# Designing a minibinder against a DUF2249 protein

The target is a bacterial DUF2249 domain-containing protein.

Target sequence: MELDVREIPPRERHPRIFALFDALKPGEGFVLVNDHDPKPLYYQFQAERPGQVDWTYLEEGPSVWRVRIGKR

Starting binder sequence: GMTPKEALNELVKLTKEAKKAKKDGDTKKFNKIATEFLVLWDDNGANPAITAFAEALMGEEDNVSEAMERLLKSDVDKVGKKYAKEIEEQEQ

In silico complex, binder last:
Amino acid sequence: MELDVREIPPRERHPRIFALFDALKPGEGFVLVNDHDPKPLYYQFQAERPGQVDWTYLEEGPSVWRVRIGKR
Amino acid sequence: GMTPKEALNELVKLTKEAKKAKKDGDTKKFNKIATEFLVLWDDNGANPAITAFAEALMGEEDNVSEAMERLLKSDVDKVGKKYAKEIEEQEQ
Repeated sequence: MELDVREIPPRERHPRIFALFDALKPGEGFVLVNDHDPKPLYYQFQAERPGQVDWTYLEEGPSVWRVRIGKR
Repeated sequence: GMTPKEALNELVKLTKEAKKAKKDGDTKKFNKIATEFLVLWDDNGANPAITAFAEALMGEEDNVSEAMERLLKSDVDKVGKKYAKEIEEQEQ
């Protein structure tokens, strides 16, 4: 499953990403498709969902970034 | 939305407020400000000057706590001036 946020206004992206993550069951995940390195989101997940998140870069730009975000 | 100059100014302000909250021992306020910084960076990170500014403060740290420790030791005024000039040149 992919969540492509590139056409979503930036300020609406964080709530949608976290809502999808929170709805996941353990072992499930999705691929985030973003227009820049989502490094601040990586930090946000560490802070707000410690120990719960698998994070794997699948594509590292320059124009398209793909990261698999999994729930442990 | 927020212009790049406005976003940079707010990130500088949040950094100064985070430093003050840490000096005051106010962990709850510090954590709130850190979250606001990360959200604002993410909202504006498609602009390369904003991402470069944030990375200059936080380094290449994989751990958010270590990244915040680097931010707390940063010279935010110096880094902010550098990237404010870059943004102004892009807008002219």

All structures and binding outcomes here are computer predictions, not measurements.

## Binder helices 2 and 4

Q: What do p.Asp43Glu and p.Ala67Ile do to the starting binder?

A: They are predicted to impair binding greatly. Binder Glu43 keeps target Pro10 and reaches target Arg11. Ile67 still lies against target Tyr43, but binder Val64 loses its contacts, perhaps displaced by the added bulk. The parent, meaning the best design so far, inherits mutations only from a favorable step, so these are dropped.

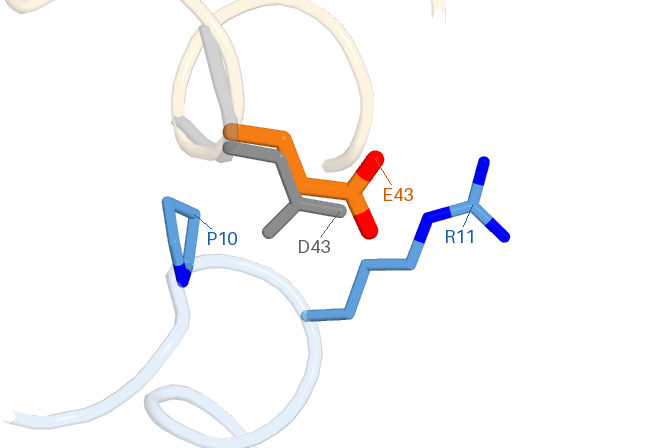
Binder p.Asp43Glu beside target Pro10 and Arg11, with the old side chain gray, the new one orange and target residues blue. Throughout, dashed lines are the polar contacts of just the one model drawn; the text goes by what most predictions agree on, which may be fewer bonds.

Q: How do the smaller side chains of p.Trp41Val and p.Val64Ser fare?

A: The variant is expected to be a weaker binder. Binder Trp41 spans target Lys39, Pro40 and Tyr43, whereas valine reaches only Pro40. Ser64 keeps the backbone hydrogen bond to target Gln46 but stops packing against it. The lost packing may outweigh contacts gained elsewhere.

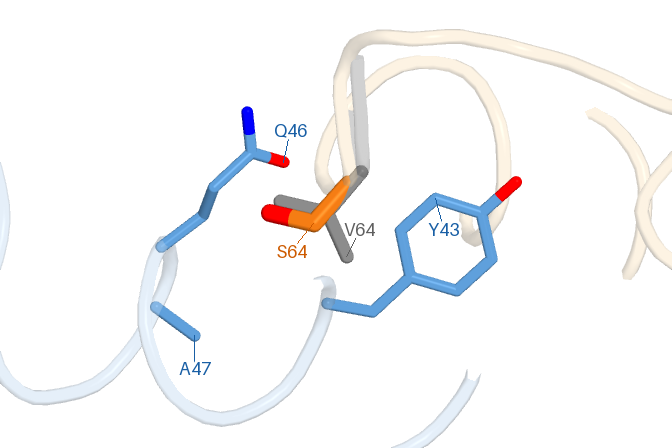
Binder p.Val64Ser near target Tyr43, Gln46 and Ala47.

Q: What about adding bulk with p.Gly45Tyr and p.Val64Met?

A: This step is computed to be very unfavorable. Binder Gly45 only grazes target His36, while tyrosine covers target His36, Asp37 and Pro40. Met64 keeps valine's partners, but binder Trp41 loses target Lys39. Despite the new contacts, the loop at 45 may need glycine's flexibility.

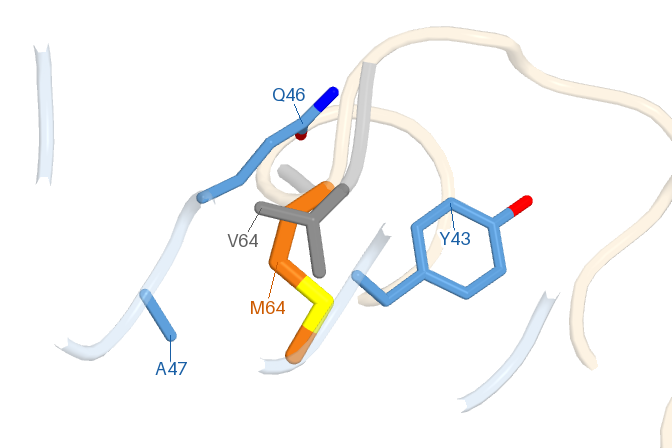
Binder p.Val64Met near target Tyr43, Gln46 and Ala47.

Q: What follows from p.Leu38Asn and p.Asp42Thr?

A: Binding is predicted to weaken sharply, with no reliable bound arrangement. In the parent, Leu38 rests on target Pro40, Tyr43 and Gln44, and Asp42 hydrogen-bonds to target His36. Polar asparagine probably suits the proline and tyrosine rings poorly, and threonine lacks aspartate's carboxylate.

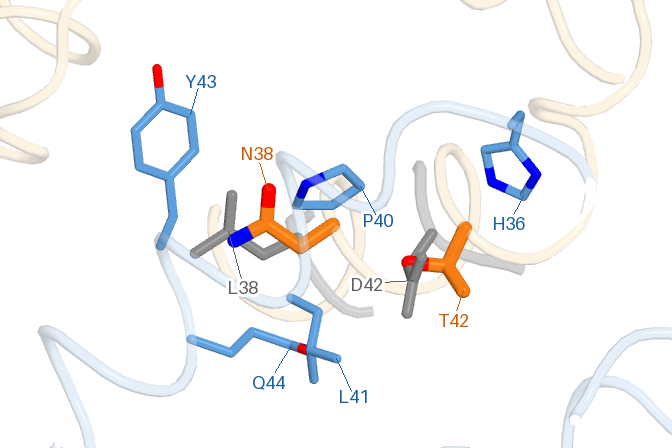
Binder p.Leu38Asn and p.Asp42Thr among target His36, Pro40, Tyr43 and Gln44.

## Along the target helix bearing Tyr43

Q: How does the parent respond to p.Asp62Leu and p.Val64Ile?

A: The pair is predicted to diminish binding. Binder Leu62 makes backbone hydrogen bonds but gives up aspartate's packing and side-chain hydrogen bond with target Tyr42. Ile64 keeps valine's contacts. Leucine may be too hydrophobic for this loop, though neither mutation is tested alone.

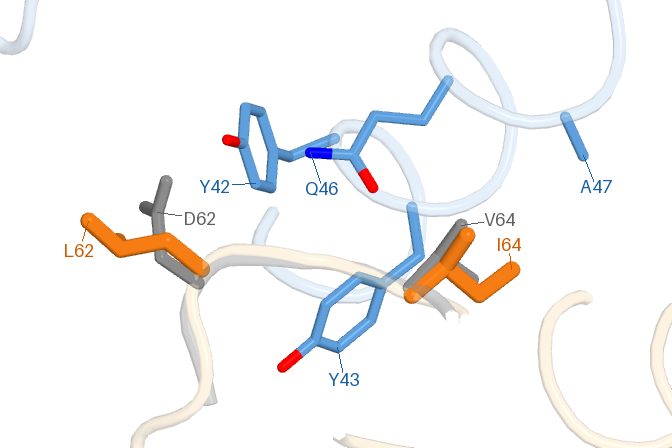
Binder p.Asp62Leu and p.Val64Ile beside target Tyr42, Tyr43, Gln46 and Ala47.

Q: What happens with p.Leu38Tyr and p.Val64Arg?

A: A much weaker binder is expected. Binder Tyr38 keeps leucine's packing partners but loses the backbone hydrogen bond to target Gln44. Arg64 adds target Ala47, while binder Met58 leaves target Tyr43. The larger side chains may distort the fit around that ring.

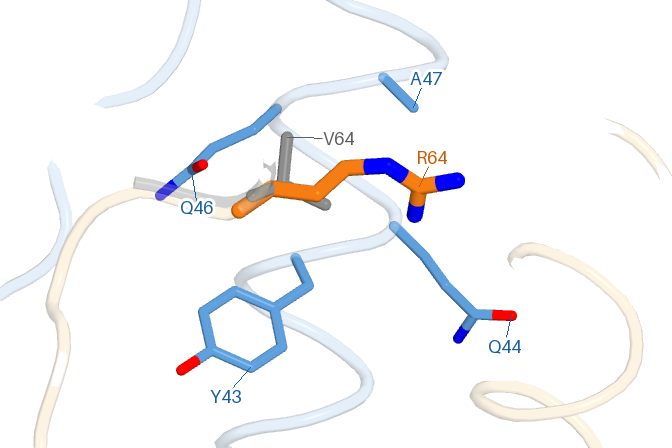
Binder p.Val64Arg near target Tyr43, Gln44, Gln46 and Ala47.

Q: What is the effect of p.Asp62Thr with p.Gly80Arg?

A: Predicted binding is about unchanged, and the parent stays. Like leucine, binder Thr62 makes only backbone hydrogen bonds to target Tyr42 and Gln46, so aspartate's side-chain bond looks dispensable. Binder position 80 has no lasting target contact before or after.

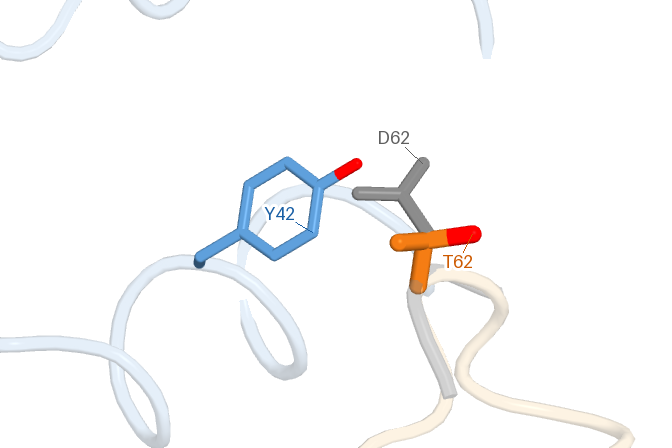
Binder p.Asp62Thr beside target Tyr42.

Q: How do the charge changes p.Asp43Lys and p.Ala67Glu play out?

A: They are computed to be highly unfavorable, and the binder cannot be placed with confidence. The parent's Asp43 touches target Pro10, and its Ala67 touches target Tyr43. Lysine might be repelled by nearby target Arg11, while glutamate could force a charge against the aromatic ring.

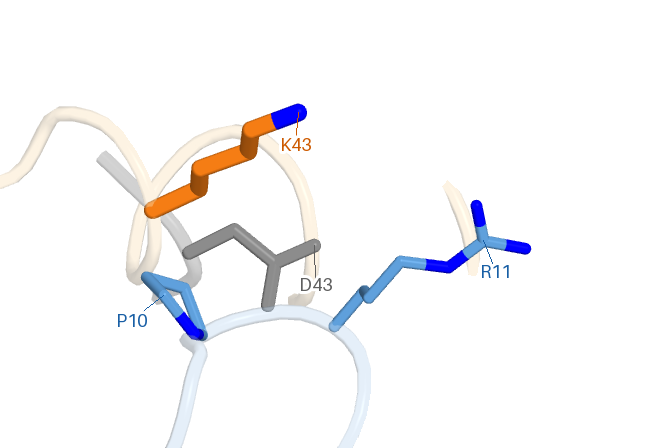
Binder p.Asp43Lys near target Pro10 and Arg11.

## Around target Pro40

Q: What comes of p.Leu38Gly and p.Asp62Val?

A: They are predicted to impair binding severely, leaving the docking uncertain. Glycine removes the binder side chain that fills the space by target Pro40, Tyr43 and Gln44, and may loosen helix 2. Valine cannot supply aspartate's side-chain hydrogen bond to target Tyr42.

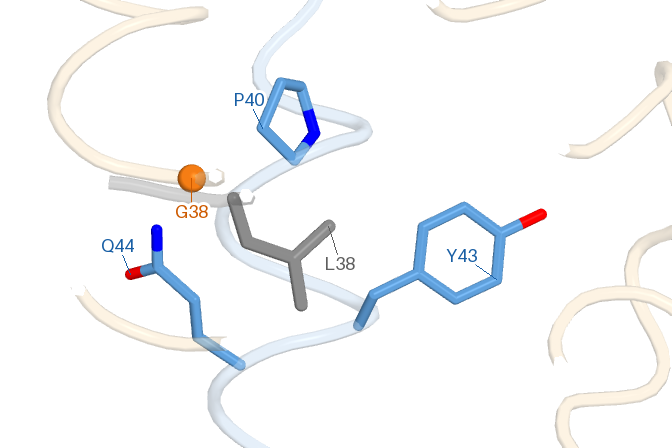
Binder p.Leu38Gly facing target Pro40, Tyr43 and Gln44.

Q: And the aspartates introduced by p.Leu38Asp and p.Glu61Asp?

A: Binding is predicted to diminish greatly, and no dependable complex emerges. Burying a charge in place of binder Leu38 is probably costly. The parent's Glu61 makes a backbone hydrogen bond to target Tyr43, and the effect of shortening it cannot be separated out.

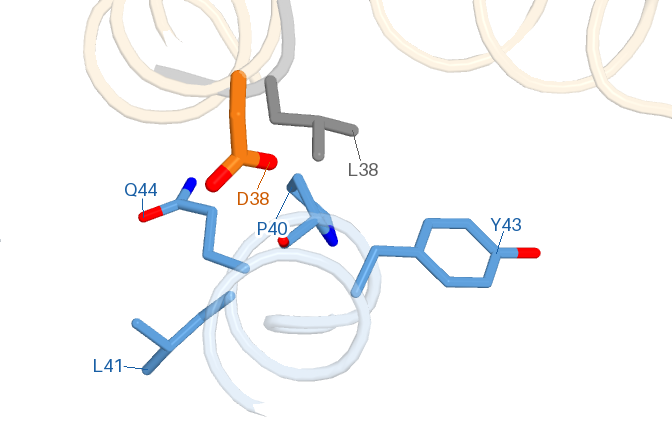
Binder p.Leu38Asp, overlaid on the parent's pose, with target Pro40, Leu41, Tyr43 and Gln44.

Q: Where do p.Trp41Phe and p.Gly45Thr lead?

A: The variant is expected to be a far weaker binder, with no trustworthy placement. Phenylalanine offers less surface than tryptophan to target Lys39, Pro40 and Tyr43. Threonine may crowd target His36 or strain the binder loop, consistent with the earlier replacement of Gly45.

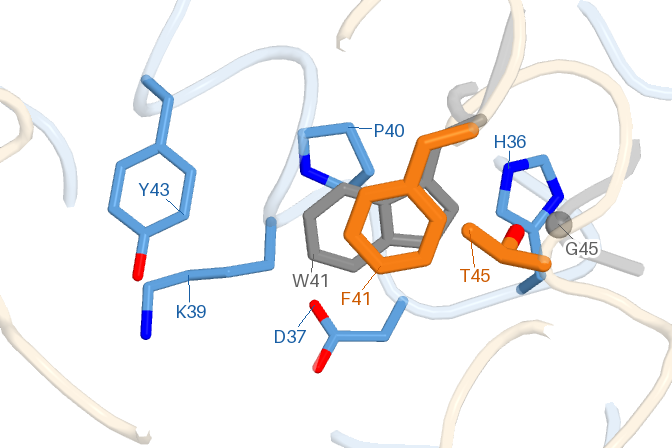
Binder p.Trp41Phe and p.Gly45Thr near target His36, Asp37, Lys39, Pro40 and Tyr43.

Q: What if p.Leu38Val is paired with p.Ala67Tyr?

A: This is computed to be strongly unfavorable, and the bound geometry is unresolved. Both original binder residues touch target Tyr43. Valine may fall short of that ring, while tyrosine may overfill alanine's space.

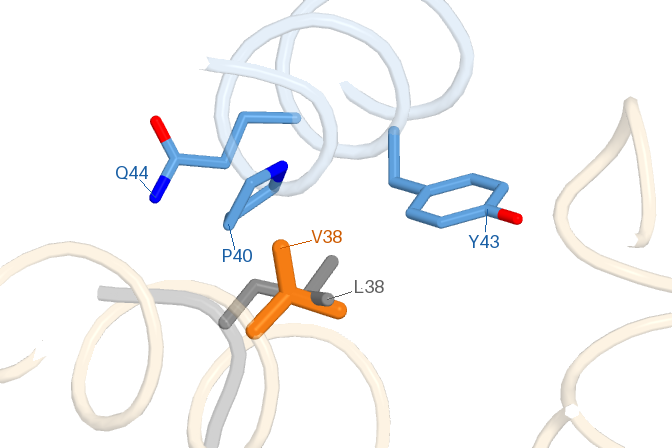
Binder p.Leu38Val facing target Pro40, Tyr43 and Gln44.

## Target Gln46 to Glu48

Q: What do p.Thr35Ile and p.Val64Leu bring?

A: They are predicted to improve binding, and both enter the parent. Binder Ile35 brushes target Ala47 as well as Glu48, which threonine already grazes. Leu64 keeps target Tyr43 and the backbone hydrogen bond to target Gln46, but no longer packs against the latter. These contacts do not readily explain the gain.

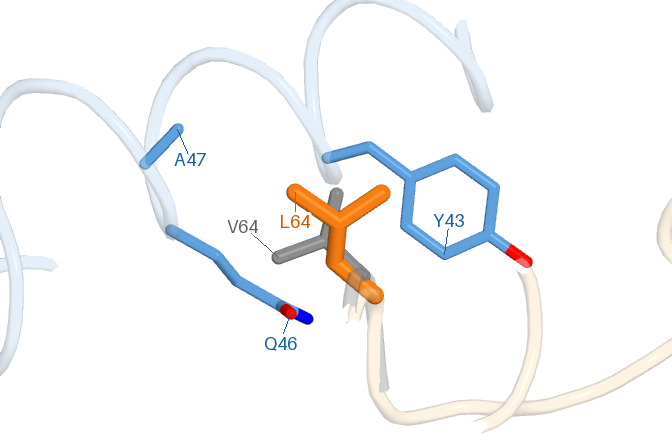
Binder p.Val64Leu near target Tyr43, Gln46 and Ala47.

Q: How does this parent take p.Gly1Ser and p.Leu64Tyr?

A: The step is predicted to boost binding, and both mutations carry forward. Binder position 1 makes no stable target contact either way. Tyr64 extends the packing from target Tyr43 to Gln46 and Ala47. Binder Asp62 trades target Tyr42 for a salt bridge with target Lys39, which binder Trp41 releases. The broader ring and the charge pair may both help.

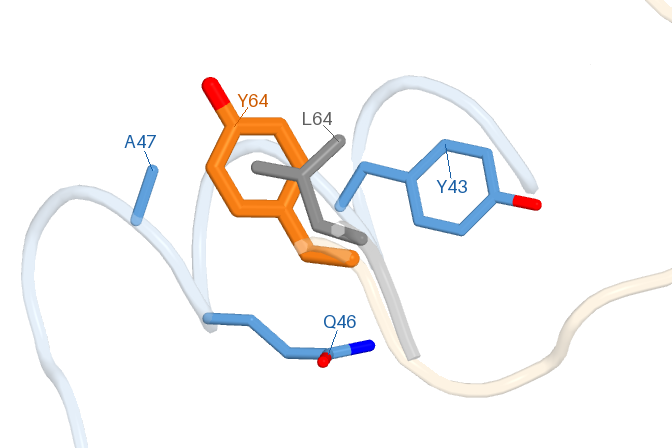
Binder p.Leu64Tyr near target Tyr43, Gln46 and Ala47.

## From the target histidines across to Ala47

Q: What results from p.Trp41Leu and p.Asp42Thr?

A: Binding is predicted to weaken greatly. Binder Leu41 keeps target Pro40 but loses target Tyr43. In this parent, Asp42 hydrogen-bonds to target His14 and His36, whereas threonine merely skims target His36, Pro40 and Leu41. A carboxylate seems better able to bridge the histidines.

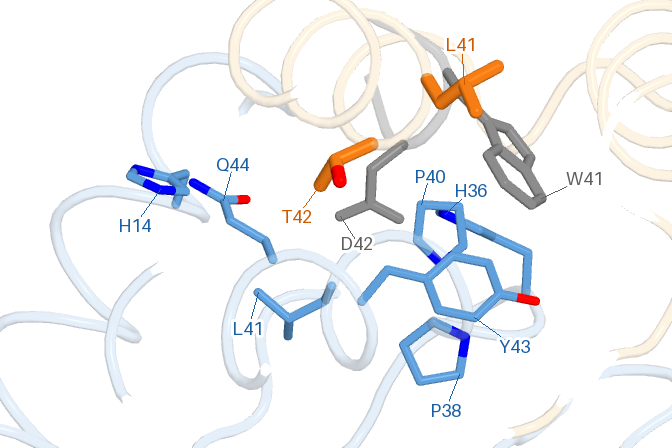
Binder p.Asp42Thr and p.Trp41Leu among target His14, His36, Pro40 and Tyr43.

Q: What about returning to leucine with p.Tyr64Leu, alongside p.Arg70Lys?

A: The step is computed to be roughly neutral, so the parent keeps Tyr64 and Arg70. Leu64 gives up packing on target Gln46 and Ala47, and binder Asp62 switches from target Lys39 back to Tyr42. Neither residue at binder position 70 steadily engages the target. This cautions against crediting the earlier gain to tyrosine alone.

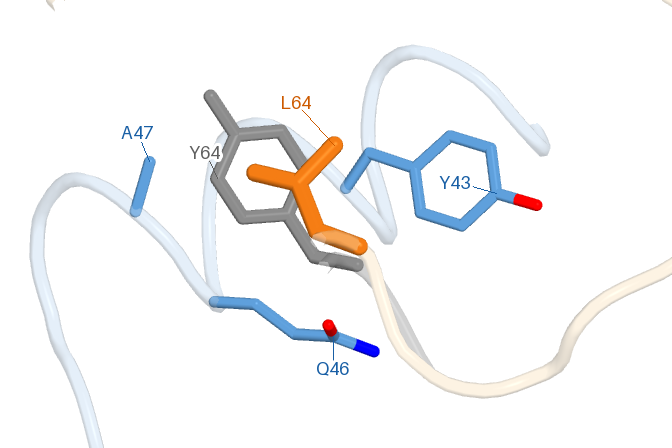
Binder p.Tyr64Leu near target Tyr43, Gln46 and Ala47.

Q: How do p.Met58Gly and p.Asp62Thr fare?

A: A weaker binder is expected. Gly58 loses methionine's contact with target Tyr43, and Thr62 loses the salt bridge to target Lys39. Since threonine is tolerated in an earlier parent, the missing methionine is the likelier cause, though this is not isolated.

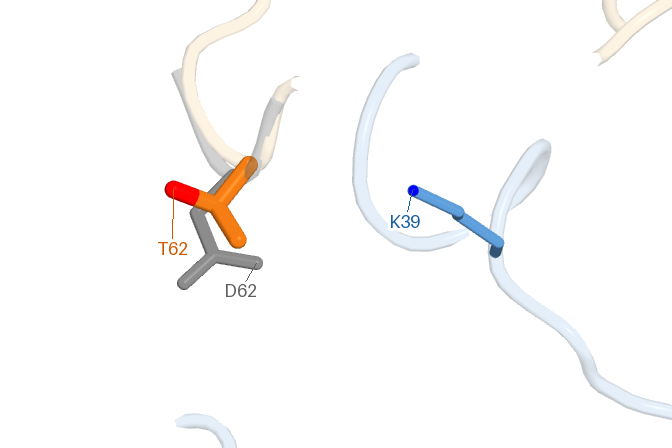
Binder p.Asp62Thr beside target Lys39.

Q: What happens with p.Trp41Tyr and p.Glu55His?

A: Predicted binding holds about level, and neither mutation is kept. Binder Tyr41 retains target Pro40 but not target Tyr43. His55 makes no lasting contact, but removes a negative charge near target Asp37. Reduced repulsion might offset the lost packing, or both effects may be small.

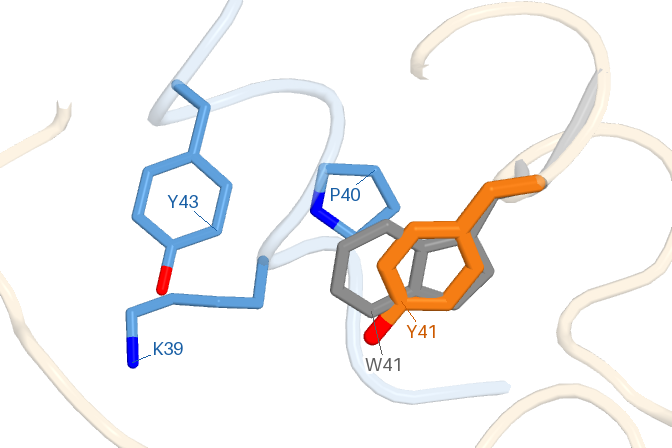
Binder p.Trp41Tyr near target Lys39, Pro40 and Tyr43.

Q: What does swapping side chains through p.Leu38Trp and p.Trp41Leu do?

A: It is predicted to impair binding severely, with no convincing docked structure. Both parent residues rest on target Pro40 and Tyr43, yet they appear not to be interchangeable: tryptophan may crowd position 38 while leucine underfills 41.

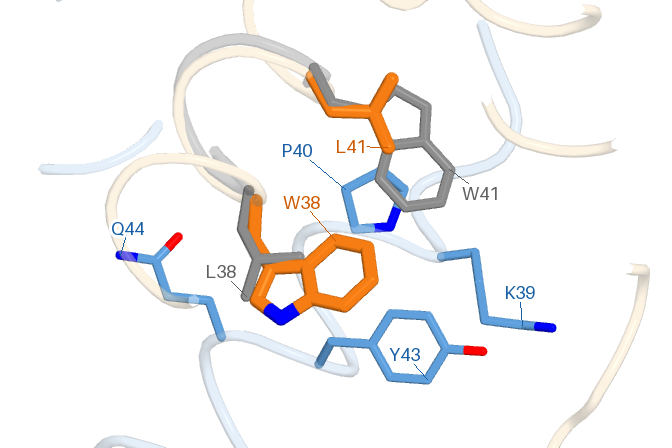
Binder p.Leu38Trp and p.Trp41Leu facing target Lys39, Pro40, Tyr43 and Gln44.

## The whole interface

The best design carries p.Gly1Ser, p.Thr35Ile and p.Val64Tyr relative to the start. It is expected to be a far stronger binder, and its interface is modelled with confidence.

Final binder sequence: SMTPKEALNELVKLTKEAKKAKKDGDTKKFNKIAIEFLVLWDDNGANPAITAFAEALMGEEDNYSEAMERLLKSDVDKVGKKYAKEIEEQEQ

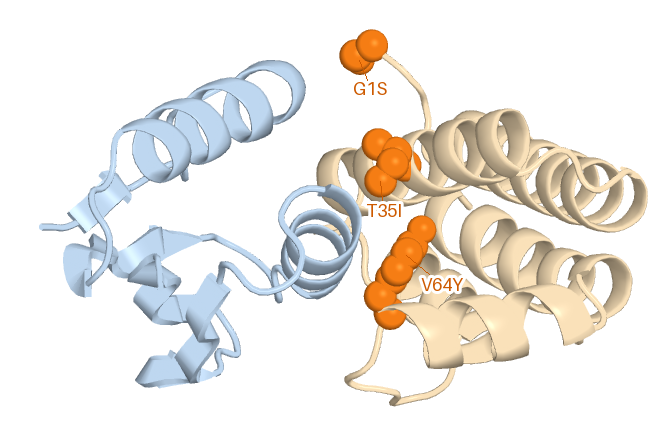
The final complex, with the target pale blue, the binder pale orange and side chains that differ from the start as orange spheres.

The predictions favor close, largely hydrophobic packing around target Pro40 and Tyr43. On the binder, that means leucine at 38, tryptophan or possibly tyrosine at 41, methionine at 58 and a small alanine at 67. They also favor leucine or tyrosine at 64 together with Ile35, which rests on target Gln44 and Glu48 in the final model. For polar contacts, they favor binder Asp42 bridging target His14 and His36, and aspartate or perhaps threonine at 62, with a backbone hydrogen bond to target Gln46.

The predictions disfavor replacing binder Leu38 or Gly45, losing the carboxylate at 42, and enlarging Ala67 or changing Asp43. Because every step pairs mutations, these single-position preferences remain inferences.